# A nanobody against a Dyadobacter response regulator

The target was a response regulator transcription factor from an unclassified Dyadobacter, possibly a single domain of it.

Target sequence: MFTKREHEVLMLIGKGYNSAVIAEKLFISLETIRKHRANINKKLRQLGAEDVKLNVFAIRYANLNRSTT

Starting nanobody, numbered sequentially rather than by an antibody scheme: QVQLVESGGGLVQAGGSLRLSCAASGRTVVIYGMGWFRQAQGKEREFVATIFFVVRKTYYTNSVKGRFTISRDDATNTVYLQMNSLKPEDTAIYYCAAADGLDLRKYSRADFYAYWGQGTQVTVSS

The predicted pose of the binder on its target:
Amino acid sequence: MFTKREHEVLMLIGKGYNSAVIAEKLFISLETIRKHRANINKKLRQLGAEDVKLNVFAIRYANLNRSTT
Amino acid sequence: QVQLVESGGGLVQAGGSLRLSCAASGRTVVIYGMGWFRQAQGKEREFVATIFFVVRKTYYTNSVKGRFTISRDDATNTVYLQMNSLKPEDTAIYYCAAADGLDLRKYSRADFYAYWGQGTQVTVSS
């Protein structure tokens, strides 16, 4: 499953923010965001979901995490 | 946490159709997929079909491909199993199951699904 930081990154990607804005919002470097994105993609491959692009996954992930409350 | 309520079971003649519904309710837990398992008398519970929401993939056990269709209504948070061309061998208690994980490789494993409904009886007479 995704780490707390990976979840935060996914939610922000799903809201349409680019990596530079995400880095600013989370008070971390652009390189740290790139590492989180790479780790998320690795997990998607390990979970059998590699055919879904990260941005599409993140949009759907963010929508699902809002609608279950 | 999450409650699953099945409906739509019943008695039907061979060749007939039934539509099962599973409504998910509750708070605080994200459900990434929902599916159906069935258990015939004296047998182990077996996988029937599942649908994953984020990746939009469906999976079926071989014996139901072409006859059963799983679908989701996002507006009502309900998953359906349309069962056509029913056979006596389809007679079983059908259980709705929900997964809070994303490992698509585990779609047919009962232990992948954290939440279960009470079951609905489907009986197909010859």

All structures and binding effects described here were computed, not measured.

## CDR1 and the target's C-terminal end

The first trial, with the starting design as the baseline, put aspartate in place of the binder's Ile31, which only grazed the target's Leu64. The replacement was predicted to weaken binding. No reliable pose emerged, perhaps because a charge sat badly near that hydrophobic side chain.

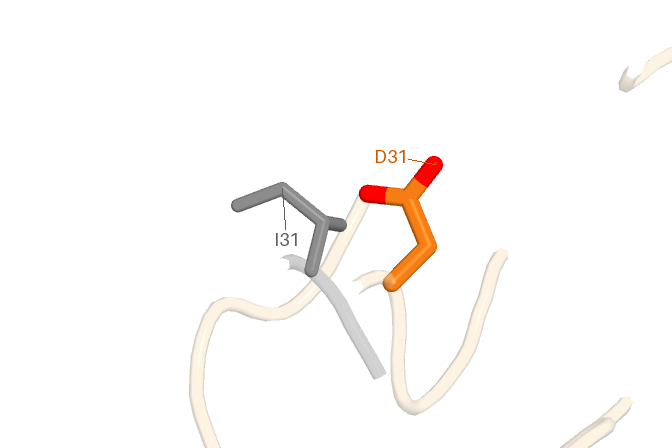
Aspartate in place of Ile31, with the old side chain gray and the new one orange; target residues, blue in these close-ups, are too distant to appear here. Throughout, dashed lines are the polar contacts of just the one model drawn; a bond that most other predictions lack is treated as absent in the text.

Next came threonine in place of the binder's Tyr32, which rested against the target's Met1, Tyr61 and Leu64. My read of the prediction was a large loss in affinity. The complex could not be modelled with confidence, and threonine was probably too short to cover that surface.

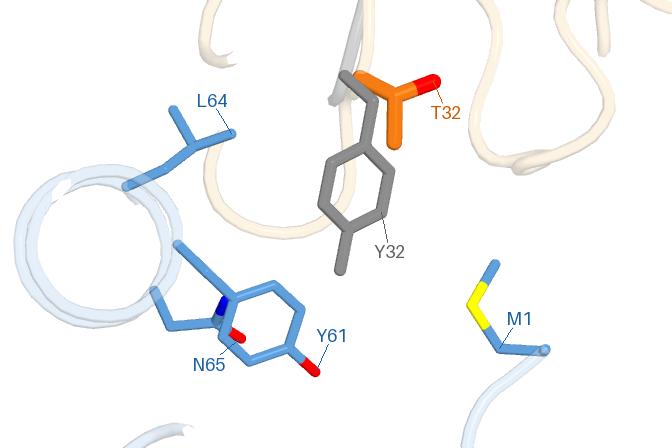
Threonine in place of Tyr32, laid onto the earlier pose, with target Met1, Tyr61, Leu64 and Asn65.

With tyrosine in place of the binder's Arg27, which lay against the target's final residue, Thr69, predicted binding was comparable. The tyrosine found no lasting partner, while the binder's Val54 picked up the target's Leu64. The contact at the chain's tip seemed dispensable.

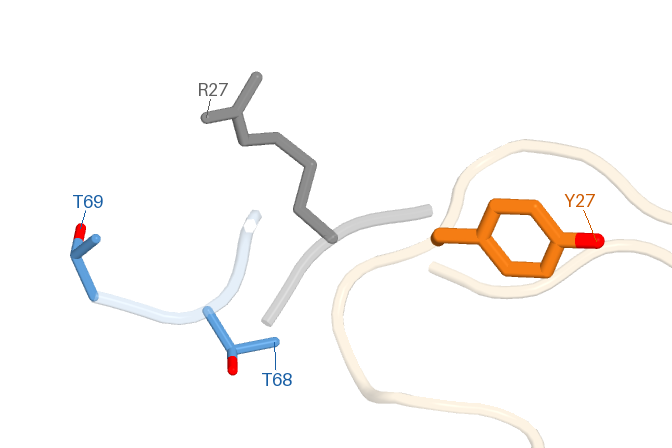
Tyrosine in place of Arg27, with target Thr68 and Thr69.

Methionine in place of the binder's Ile31, at the edge of the target's Leu64, had no real effect on predicted binding. It brushed Leu64 just as lightly, suggesting that this position tolerated another nonpolar side chain better than it had aspartate.

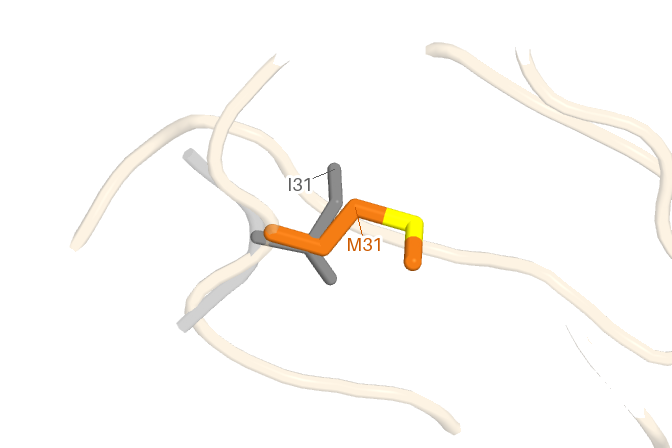
Methionine in place of Ile31, with no target residue near enough to draw.

Isoleucine in place of the binder's Tyr32 altered the side chain facing the target's Met1, Tyr61 and Leu64. The model pointed to a large loss in affinity and gave no trustworthy pose. Hydrophobicity alone apparently could not substitute for the long, flat ring.

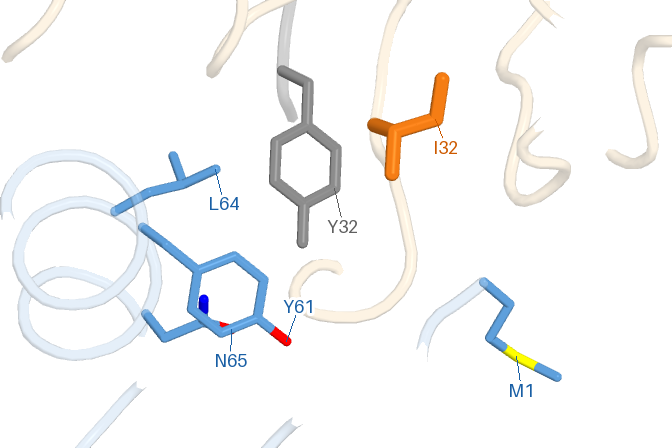
Isoleucine in place of Tyr32, with target Met1, Tyr61, Leu64 and Asn65.

The next trial paired alanine in place of the binder's Gly26, which had no stable contact, with serine in place of Val29, which skimmed the target's Thr68. Binding was expected to be comparable. Neither new residue engaged the target, and there had probably been little to lose. The baseline remained the starting design.

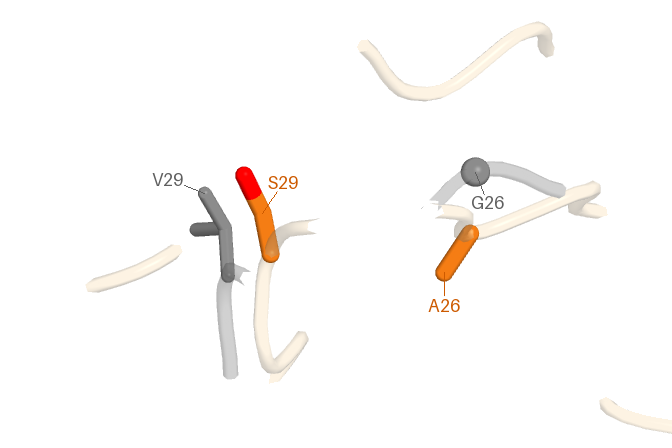
Alanine in place of Gly26 and serine in place of Val29, with no target residue in range.

## The hydrophobic surface around Leu64 and Phe57

Histidine in place of the binder's Phe53, a CDR2 residue leaning on the target's Leu64, was predicted to weaken binding. The pose became uncertain. A smaller, more polar ring was presumably a poorer partner for leucine.

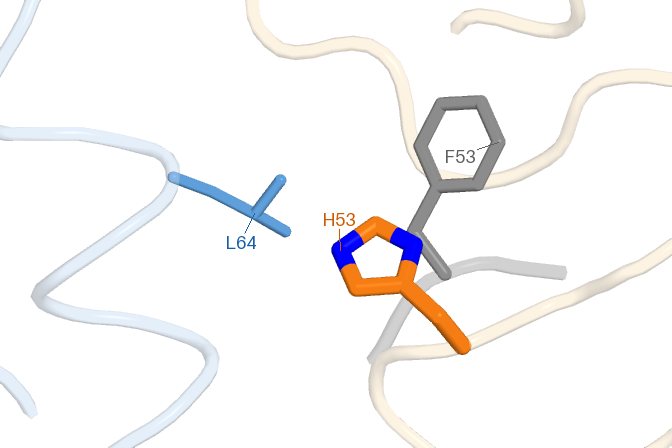
Histidine in place of Phe53, with target Leu64.

Histidine in place of the binder's Tyr32 came together with isoleucine in place of Leu102 in CDR3. The tyrosine had covered the target's Met1, Tyr61 and Leu64, and the leucine its Phe2 and Phe57. I read the prediction as a loss in affinity. Without a dependable pose, I could not apportion it between the shorter ring and the altered branching.

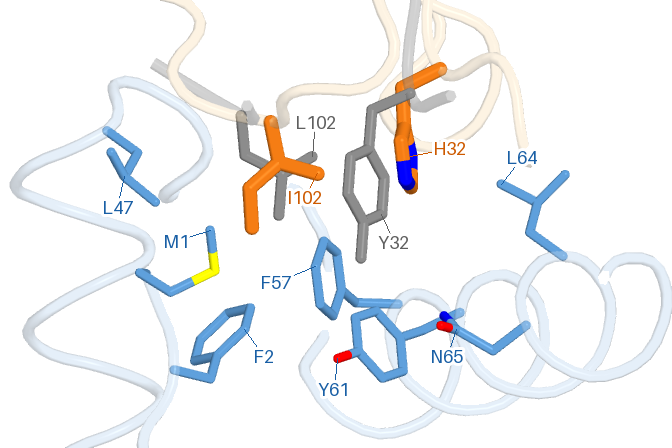
Histidine in place of Tyr32 and isoleucine in place of Leu102, with target residues including Phe2, Phe57, Tyr61 and Leu64.

## Leu47 and the C-terminal tip

Another trial put isoleucine in place of the binder's Thr28, which just reached the target's Thr68, and glycine in place of Asp103, which lay against its Leu47. Predicted binding was comparable. Ile28 settled against Thr68 and Thr69, while Gly103 hardly reached Leu47. The binder's Leu104 traded its backbone hydrogen bond with Leu47 for packing, and its Val54 and Val55 gained the target's Leu64 and Ala49, respectively. Gains and losses may have cancelled.

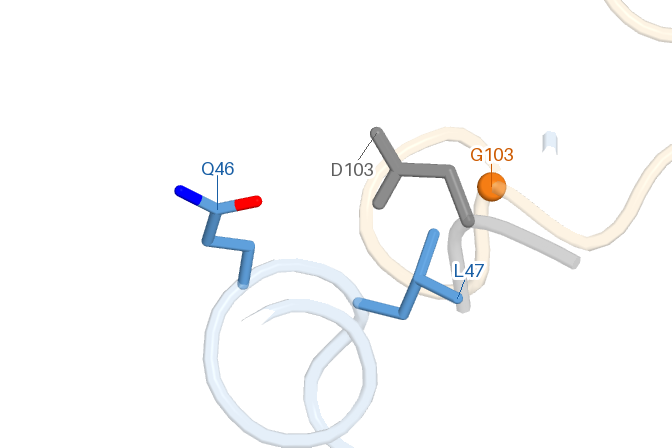
Glycine in place of Asp103, with target Gln46 and Leu47.

Serine in place of the binder's Asp103, again beside the target's Leu47, made no real difference to predicted binding. Serine met Leu47 only lightly, and the binder's Leu104 made the same trade. Its Arg105 lost a hydrogen bond to the target's Gln46 backbone, and Val55 shifted from the target's Val52 to Ala49. CDR3 seemed able to rearrange at little cost. Neither variant was kept.

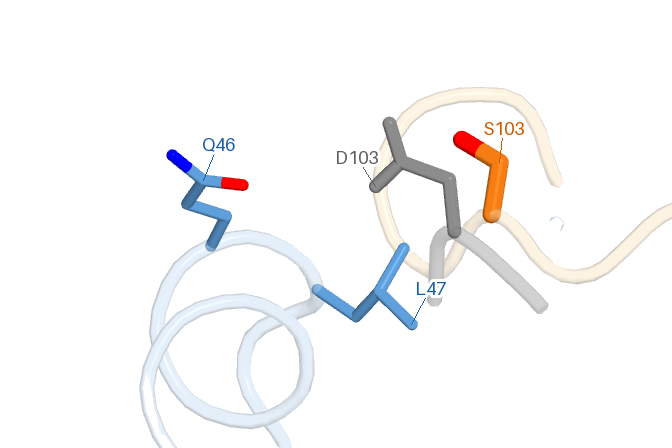
Serine in place of Asp103, with target Gln46 and Leu47.

## Around Arg60 and Tyr61

Tyrosine in place of the binder's Arg56 changed a residue pressed against the target's Arg60, two positive charges side by side. My read of the model was a gain in affinity, and this became the baseline. Tyr56 lay against Arg60 and hydrogen-bonded to it, probably relieving repulsion while preserving the packing. The binder's Leu102 gained the target's Leu47, although Val54 lost its backbone hydrogen bond to Arg60.

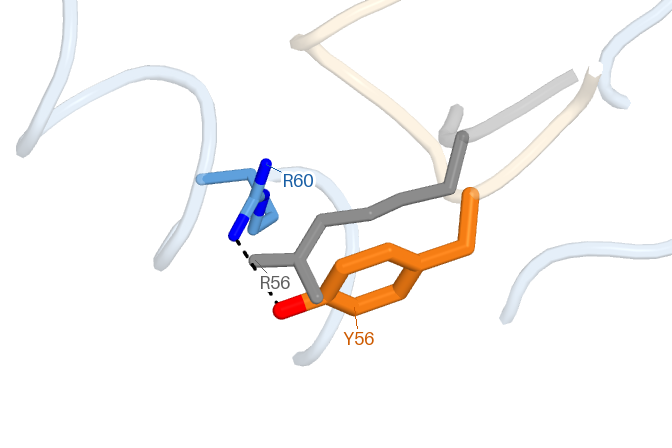
Tyrosine in place of Arg56, with target Arg60.

The following trial combined isoleucine in place of the binder's Val54, now touching the target's Phe57 and Tyr61, with glutamate in place of Tyr56, the partner of Arg60. Binding was expected to be poorer. Yet Glu56 formed a salt bridge with Arg60, Ile54 additionally reached Arg60 and Leu64, and CDR3 gained contact with the target's Phe57 and Ala49. The cost may have lain in CDR1, where Val30 left the target's Leu64 and Tyr32 lost a hydrogen bond that the baseline made to Asn65.

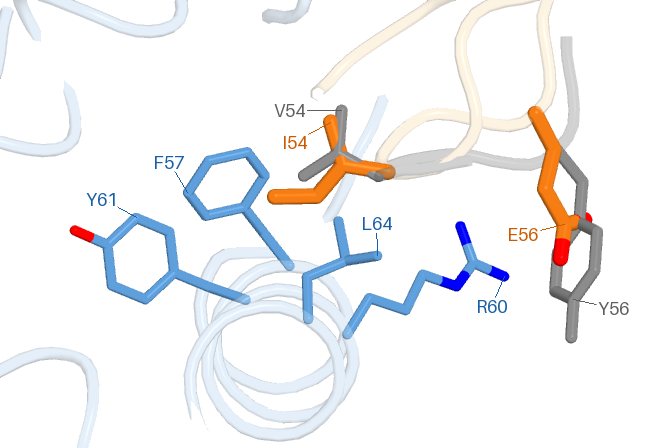
Isoleucine in place of Val54 and glutamate in place of Tyr56, with target Phe57, Arg60, Tyr61 and Leu64.

Serine in place of the binder's Thr28, which had no persistent contact in this baseline, was paired with glycine in place of Tyr32, which met the target's Tyr61, Leu64 and Asn65. Together they sharply weakened predicted binding and left no credible pose. Given the earlier replacements at position 32, I suspected the missing ring.

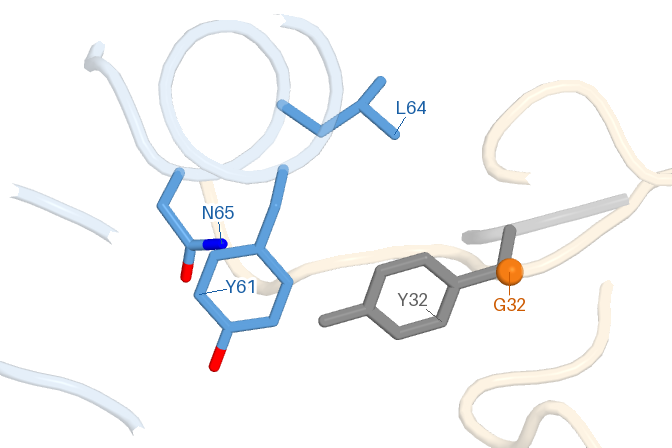
Glycine in place of Tyr32, with target Tyr61, Leu64 and Asn65.

Isoleucine in place of the binder's Val54, against the target's Phe57 and Tyr61, was then tried with threonine in place of Val55, against Val52 and Phe57. The model indicated a gain in affinity, and both joined Tyr56 in the baseline. Ile54 spanned Phe57, Arg60, Tyr61 and Leu64 and restored the backbone hydrogen bond to Arg60, while Thr55 sat against Ala49 and Val52. Fuller packing was a plausible cause, but neither replacement was tested alone.

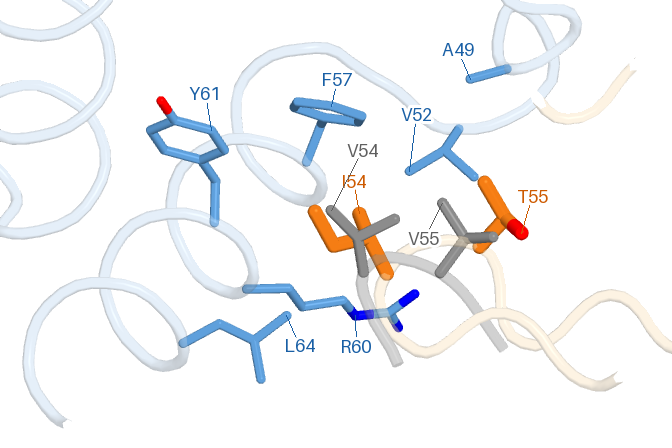
Isoleucine in place of Val54 and threonine in place of Val55, with target Ala49, Val52, Phe57, Arg60, Tyr61 and Leu64.

With valine in place of the binder's Tyr32, which touched the target's Tyr61 and Leu64 and hydrogen-bonded to Asn65, predicted binding was far poorer. No convincing pose formed, probably because valine offered neither the ring's reach nor its hydroxyl.

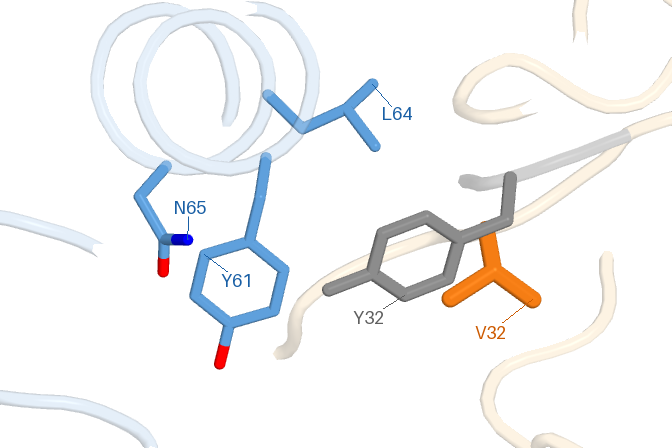
Valine in place of Tyr32, with target Tyr61, Leu64 and Asn65.

## The Arg45 to Val52 stretch and the Tyr61 patch

Asparagine in place of the binder's Asp103, still against the target's Leu47, improved predicted binding and was carried into the baseline. Asn103 kept that contact, while the binder's Arg105 gained a hydrogen bond to the target's Arg45 backbone and lay against Gly48. Serine and glycine had also removed the charge, without benefit in the starting design, so I inferred that neutrality helped when aspartate's shape was preserved.

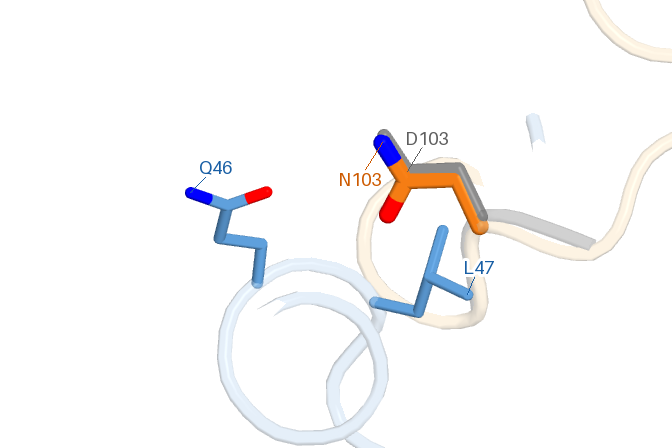
Asparagine in place of Asp103, with target Gln46 and Leu47.

Leucine in place of the binder's Tyr32 again changed the partner of the target's Tyr61, Leu64 and Asn65. I read the prediction as a large loss in affinity. The pose was unresolved, suggesting that even a bulky aliphatic side chain could not do tyrosine's job.

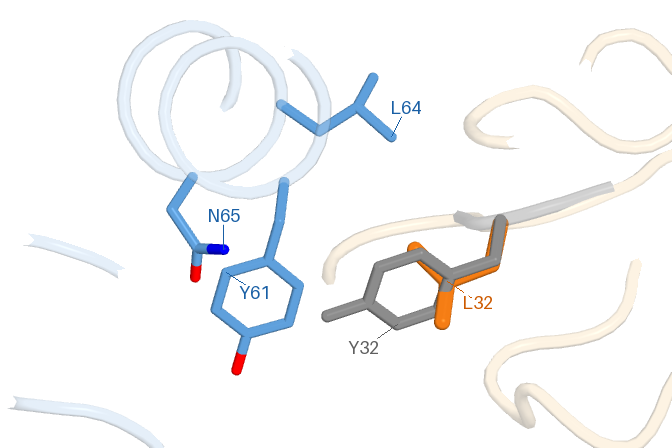
Leucine in place of Tyr32, with target Tyr61, Leu64 and Asn65.

Serine in place of the binder's Thr55, which rested on the target's Ala49 and Val52, came with serine in place of Asp100, which had no regular target contact. Binding was expected to be poorer. Ser55 merely brushed Val52 and Arg60, and the binder's Val30 lost the target's Thr68. The missing methyl group may have mattered, though an indirect effect of Ser100 remained possible.

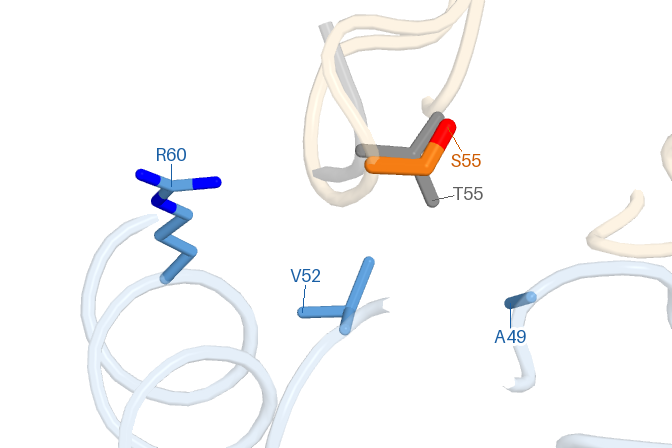
Serine in place of Thr55, with target Ala49, Val52 and Arg60.

Arginine was put in place of both the binder's Asn103, which touched the target's Leu47, and Leu104, which shared a backbone hydrogen bond with it. The pair greatly weakened predicted binding, and no pose could be trusted. Two long, positive side chains beside Arg105 may have been too crowded or too charged for this site.

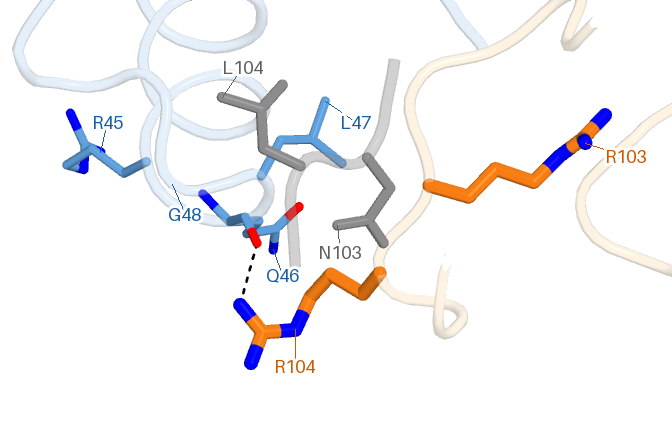
Arginine in place of Asn103 and Leu104, with target Arg45, Gln46, Leu47 and Gly48.

## The whole interface

The best design carried Ile54, Thr55, Tyr56 and Asn103. It had a confidently modelled interface and was predicted to bind far better than the start.

Final nanobody: QVQLVESGGGLVQAGGSLRLSCAASGRTVVIYGMGWFRQAQGKEREFVATIFFITYKTYYTNSVKGRFTISRDDATNTVYLQMNSLKPEDTAIYYCAAADGLNLRKYSRADFYAYWGQGTQVTVSS

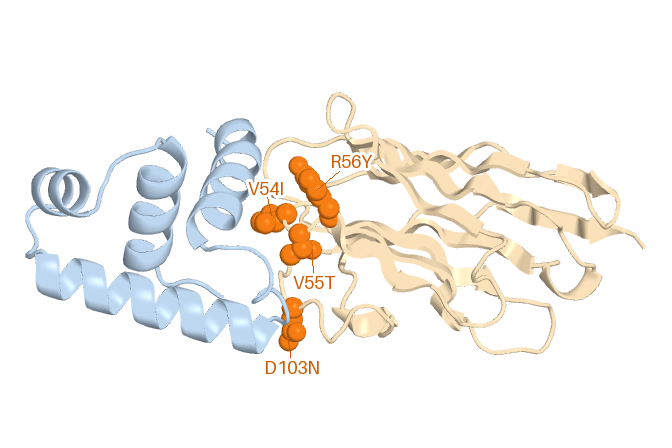
The final complex, with the target pale blue, the binder pale orange and the side chains that differ from the start as orange spheres.

Against the target's Tyr61, Leu64 and Asn65, the predictions favored tyrosine at binder position 32, supplying both a ring and a hydrogen bond, with nonpolar Val30 and Phe53 also covering Leu64. Around the target's Phe57 and Arg60, they favored isoleucine at 54, paired with threonine at 55 facing Ala49 and Val52, and a neutral aromatic at 56.

Along the target's Arg45 to Gly48, they favored neutral asparagine at 103, with Leu104 and Arg105 hydrogen-bonding to the target's backbone. The binder's Leu102 covered Phe2 and Leu47. Its Lys57, never varied, formed a salt bridge with Asp51 and a hydrogen bond to the Gly48 backbone.

Binder positions 26 to 29 appeared to matter little. The predictions argued against any tested substitute for Tyr32, aspartate at 31, histidine at 53 and paired arginines at 103 and 104. Less certainly, since each came with another replacement, they also disfavored serine at 55 and glutamate at 56, despite its salt bridge.